A nanobody against TDP-fucosamine acetyltransferase

The surface of Corynebacterium TDP-fucosamine acetyltransferase covered by this nanobody centres on a helix bearing both acidic and nonpolar side chains. It extends to the loop that follows, to a second helix and to nearby strands. All the structures and binding changes described here are predictions from a computer model, and none has been observed experimentally.

Target sequence: MTWPMELVKLSDGYVTLREPVVDDADDLTAAAQDEQSQKYTKVPADYTHEMAVEYLQARAADPDTVMWAIELAEEPGRYAGNLEIRLIAANSRTVGLAFTTAPWARRKGVMTHAVKLARDYAFAHGARRVEVSTQAGNTASRMLLQNLDFVLEGVMQGSREHKGQRVDEALFSVSAASNTIDEAGVTE

Starting nanobody: EVQLVESGGGLVQPGGSLRLSCAASGRTPSLFAMAWFRQAPGQEREFVAGIRWVFGKTLYADSVRGRFTNSRDNSKNTLYLQMNSLRAEDTAVYYCAASRPSFGSSGYDEDDMDYWGQGTLVTVSS

Residues are numbered sequentially along each chain, without an antibody numbering scheme. At the outset, the nanobody's CDR2 lies along the central helix, where Arg52 and Lys57 meet the target's glutamates. CDR1 sits near the end of that helix, and CDR3 reaches across to the second one. Each mutant is made from, and compared with, the working design, which is the most favourable sequence so far.

With L31K in CDR1, predicted affinity is much lower. The original leucine only grazes the target's Ala58, yet the lysine mutant cannot be placed on the target with confidence. So slight a contact does not explain the loss, though the leucine may help to shape its own loop.

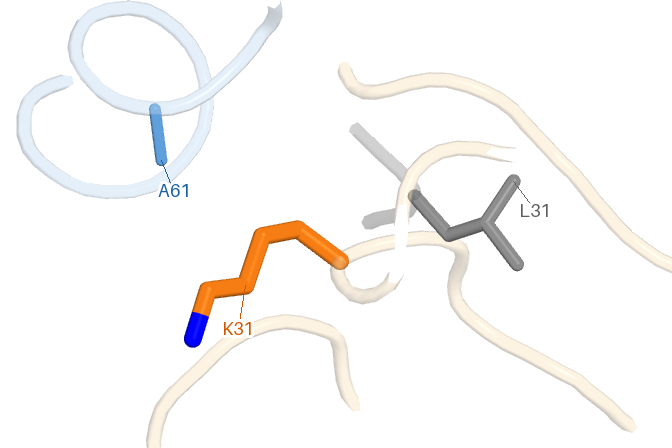
L31K near the target's Ala61, with the old side chain in gray, the new one in orange and the target in blue. Only one of the repeated predictions is pictured each time, with dashes for its possible hydrogen bonds; the text goes by what most predictions agree on, which may be fewer bonds.

The neighbouring change S30Y reduces predicted binding. Serine hydrogen-bonds to the backbone of the target's Ala58 and rests against Asp62. Tyrosine bonds to the backbone of Ala61 instead and lies against Ala61, Asp62 and Pro63, while the nanobody's Arg100 loses its salt bridge to Asp62. The larger ring may disturb more at this acidic loop than it adds.

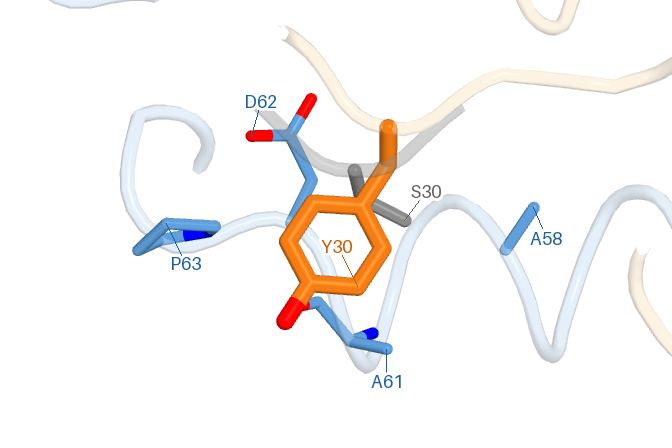
S30Y with the target's Ala58, Ala61, Asp62 and Pro63.

F103Y, in CDR3, is expected to be a weaker binder. Phenylalanine fits into a largely nonpolar pocket formed by the target's Leu28, Ala31, Ala32 and Thr100. Tyrosine gives up Ala31, touches Tyr55 and hydrogen-bonds to the backbone of Ala32. That bond probably fails to repay the cost of taking a hydroxyl out of water and shifting the ring.

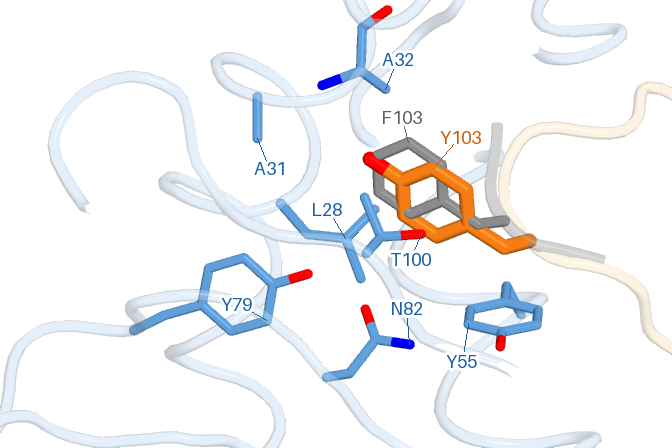
F103Y among the target's Leu28, Ala31, Ala32, Tyr55 and Thr100.

Together, S30N and R52K are predicted to be very damaging. Besides replacing the serine, this mutant removes an arginine that forms salt bridges with the target's Glu50 and Glu54 and lies against Met51. Lysine keeps the charge but lacks the broad guanidinium group that can span carboxylates. No reliable complex emerges, however, and the loss cannot be assigned to either change alone.

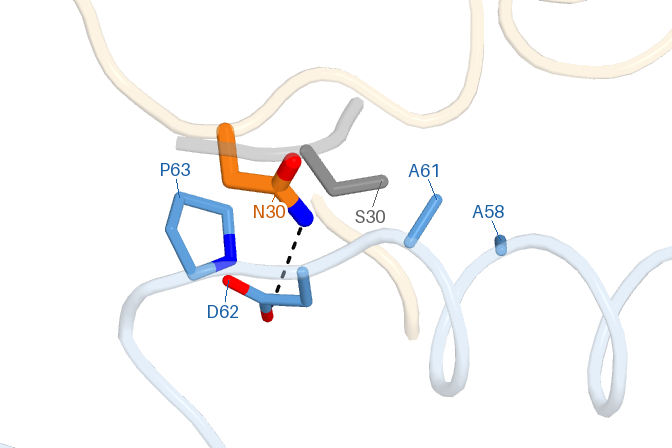
S30N beside the target's Ala58, Ala61, Asp62 and Pro63.

V54I leaves predicted binding essentially unchanged. Valine and isoleucine both sit against the target's Glu54, Gln57 and Ala58, so the extra carbon finds no new partner. Elsewhere, the nanobody's Arg100 comes near the like-charged Arg86 of the target. The valine stays.

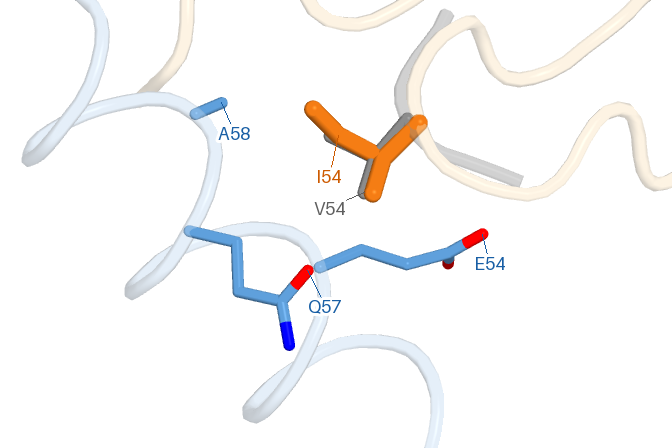
V54I against the target's Glu54, Gln57 and Ala58.

For L31R with F55V, predicted affinity is far lower. The nanobody's Phe55 normally covers Glu50, Val53, Glu54 and Gln57 on the target helix, a stretch that valine is probably too small to span. Yet the mutant also puts a positive charge at position 31, as L31K does. Its binding mode is too uncertain to read, and either change could be responsible.

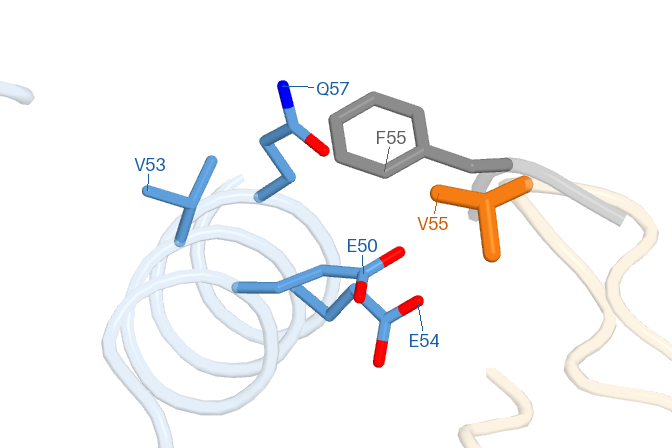
F55V with the target's Glu50, Val53, Glu54 and Gln57.

R52Y on its own greatly reduces predicted binding. Tyrosine still touches the target's Glu54, but the salt bridges and the contact with Met51 disappear. The nanobody's Val54 also parts from Glu54, and its Phe55 from Glu50, while its Phe103 gains a contact with the target's Tyr55. A neutral ring apparently cannot replace the charge that holds CDR2 against this acidic helix.

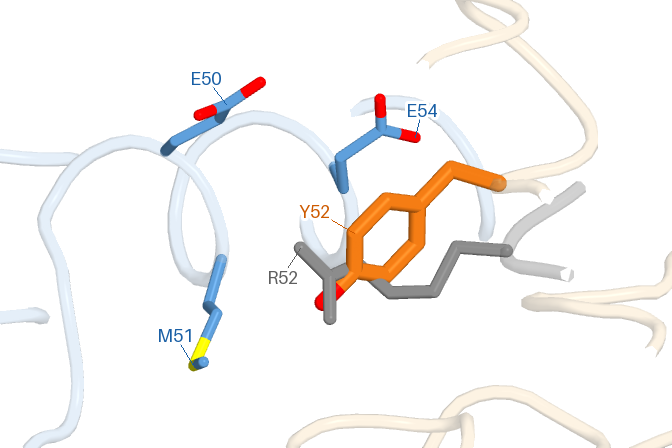
R52Y facing the target's Glu50, Met51 and Glu54.

The adjacent change W53F is predicted to be advantageous. Neither ring makes lasting contact with the target, so the effect is presumably indirect, perhaps through the way the loops settle together. In CDR1, Phe32 trades the target's Tyr55 for Ala58, and Ser30 loses its hydrogen bond to Ala58, shifts that do not themselves explain the gain. This mutant becomes the working design.

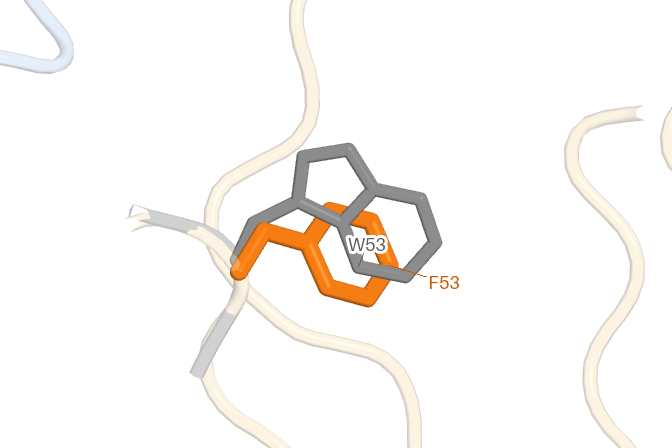
W53F, with no target residue close enough to be drawn.

With Y108L and E110L in CDR3, predicted binding is improved. These positions have no persistent contact with the target before or after. Removing a glutamate might ease repulsion from an acidic surface, or the leucines might favour a suitable loop shape, but the contacts offer no evidence and the changes are not tested separately. Both join W53F in the working design.

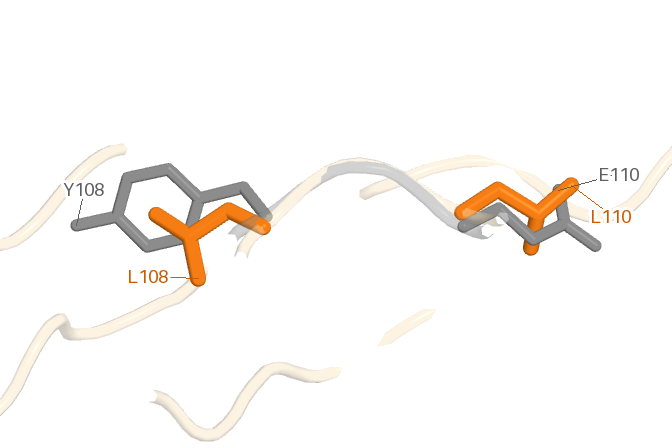
Y108L and E110L, with the old nanobody laid onto the new pose and no target residue near enough to show.

The combination of R52Y and F55H is expected to be a much weaker binder. It removes the arginine that pairs with the target's glutamates and puts a smaller, more polar ring where phenylalanine covers the helix. The model finds no dependable placement. Since R52Y is already very costly alone, this says little about the histidine.

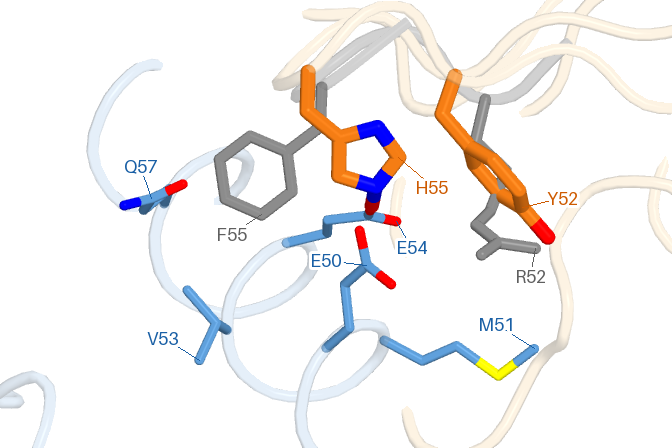
F55H and R52Y with the target's Glu50, Met51, Val53, Glu54 and Gln57.

D109N is predicted to be tolerated, with no clear gain. The aspartate has no regular partner on the target, whereas asparagine touches Pro44. Neither this contact nor the removal of a negative charge seems to matter much, and the change is not kept.

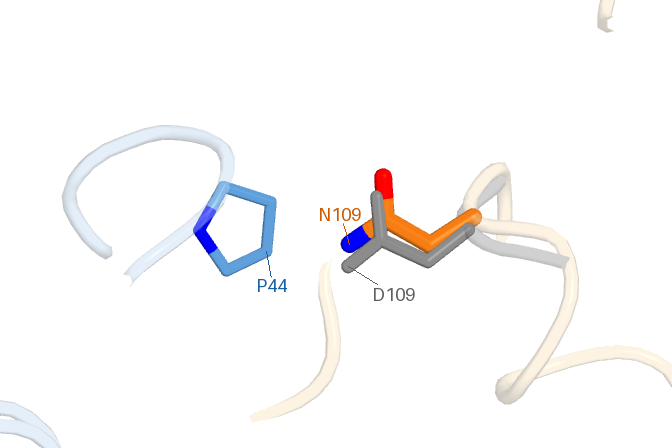
D109N beside the target's Pro44.

When R52Y is made alone in the current working design, predicted affinity is again much lower. Tyrosine retains only the contact with the target's Glu54. The backbones of the nanobody's Val54 and Phe55 now hydrogen-bond to that glutamate, and its Phe103 reaches Tyr55. However, its Phe32 and Val54 leave the target's Ala58, and its Phe55 leaves Gln57. The new bonds appear to be a poor exchange for the salt bridges and close packing.

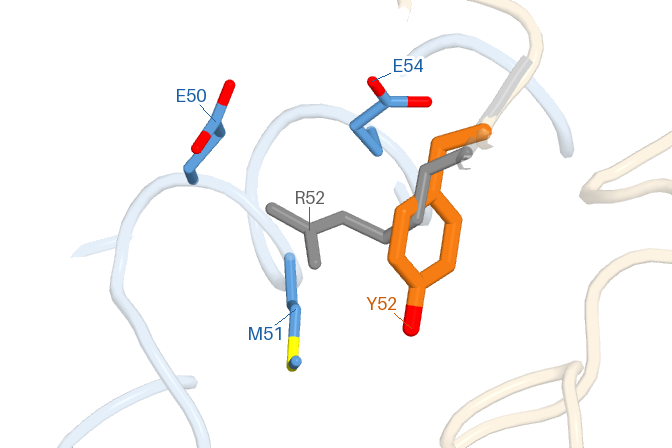
R52Y with the target's Glu50, Met51 and Glu54.

Pairing R52Y with D111Y sharply reduces predicted binding. The nanobody's Asp111, initially near the like-charged Glu161 of the target, by now lies against His162 and Lys163, forming a salt bridge and a backbone hydrogen bond with the lysine. Tyrosine cannot make that salt bridge. No trustworthy structure results, and its own cost cannot be separated from that of R52Y.

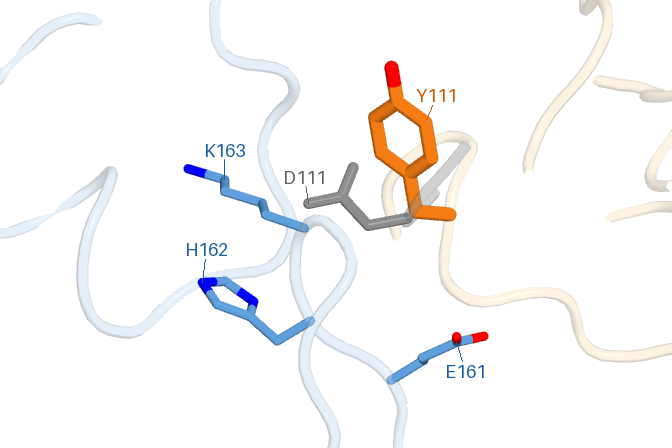
D111Y near the target's Glu161, His162 and Lys163.

R52L is predicted to be severely damaging. Leucine might suit the target's Met51, but it offers Glu50 and Glu54 neither charge nor hydrogen bonds, and the model cannot settle on a complex. As with tyrosine, the likely lesson is that nonpolar contact is insufficient here.

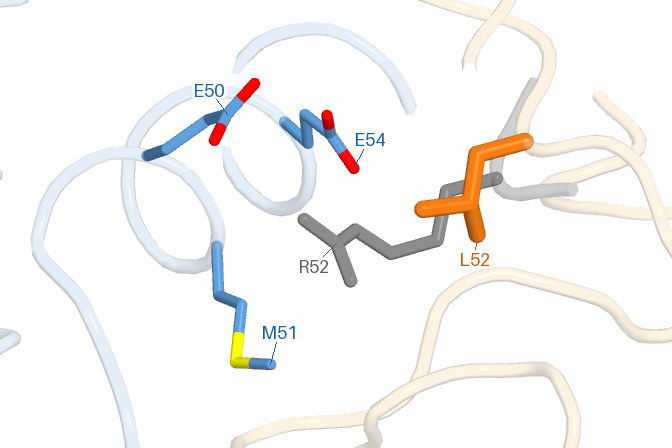
R52L with the target's Glu50, Met51 and Glu54.

For F103S with G104V, predicted affinity is far lower. Serine vacates the pocket around the target's Leu28 and touches only Tyr55. Glycine merely brushes the target's Ala32 and Tyr47, whereas valine lies against Thr41 and Val43 and makes a backbone-to-backbone hydrogen bond with Val43. The nanobody's Asp111 also gains a hydrogen bond to the target's Lys42. The empty pocket is a plausible cause of the loss, although replacing a flexible glycine may contribute.

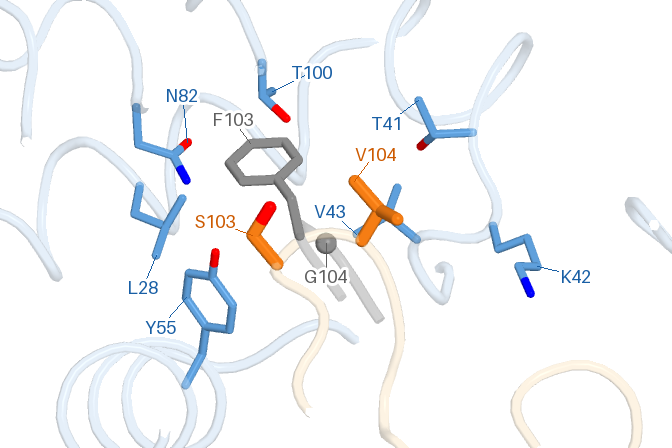
F103S and G104V with the target's Leu28, Thr41, Lys42, Val43, Tyr55 and Thr100.

With S102A, predicted binding is about the same. Serine and alanine both only skim the target's Tyr55, suggesting that the hydroxyl contributes little. The nanobody's Asp111 loses contact with the target's His162 at no evident cost. The serine is retained.

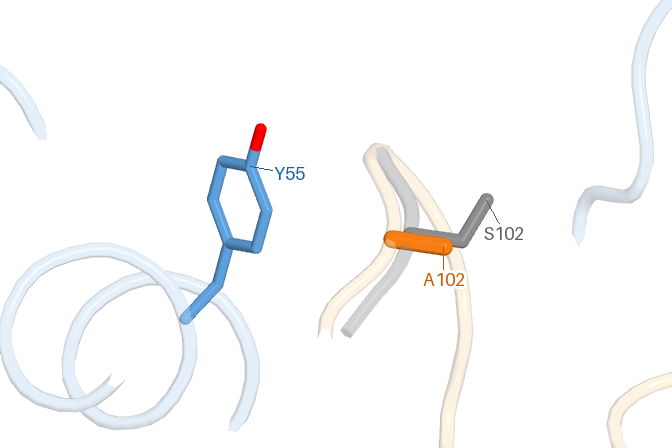
S102A beside the target's Tyr55.

The best design overall carries W53F, Y108L and E110L. It is expected to be a much stronger binder than the starting nanobody, and its interface is modelled with confidence.

Final nanobody: EVQLVESGGGLVQPGGSLRLSCAASGRTPSLFAMAWFRQAPGQEREFVAGIRFVFGKTLYADSVRGRFTNSRDNSKNTLYLQMNSLRAEDTAVYYCAASRPSFGSSGLDLDDMDYWGQGTLVTVSS

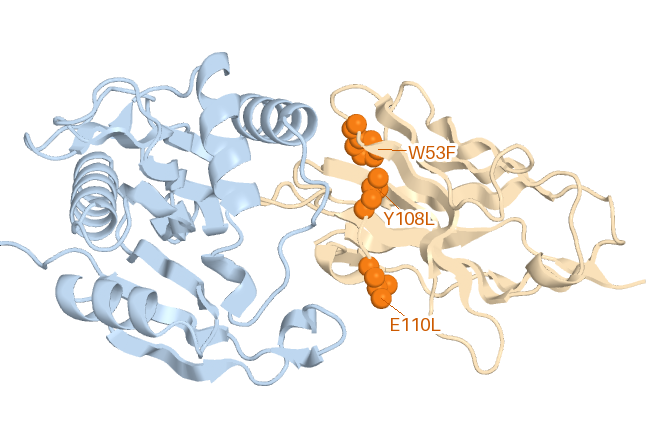
The whole final complex, with the target in pale blue, the nanobody in pale orange and the side chains that differ from the start as orange spheres.

On this target, the predictions favour a positive charge against the acidic helix and a nonpolar ring in the neighbouring pocket. The nanobody's Arg52 supplies the charge to Glu50 and Glu54, with Lys57 also meeting Glu50, and its Phe103 fills the pocket of Leu28, Ala31, Ala32 and Thr100. Around them, the nanobody's Phe32, Val54, Phe55, Pro101 and Ser106 cover the helix, and its Asp111 pairs with the target's Lys163. Of these supporting positions only 54 is tested alone, and it accepts valine or isoleucine.

The predictions argue against neutral replacements for the nanobody's Arg52, a hydroxyl on Phe103, a bulky ring at position 30 and lysine at position 31. Extra hydrogen bonds are no guarantee of a gain. The modelled improvements come instead from positions without steady target contact, with phenylalanine at 53 and leucines together at 108 and 110, while the central salt bridges and the filled pocket are preserved.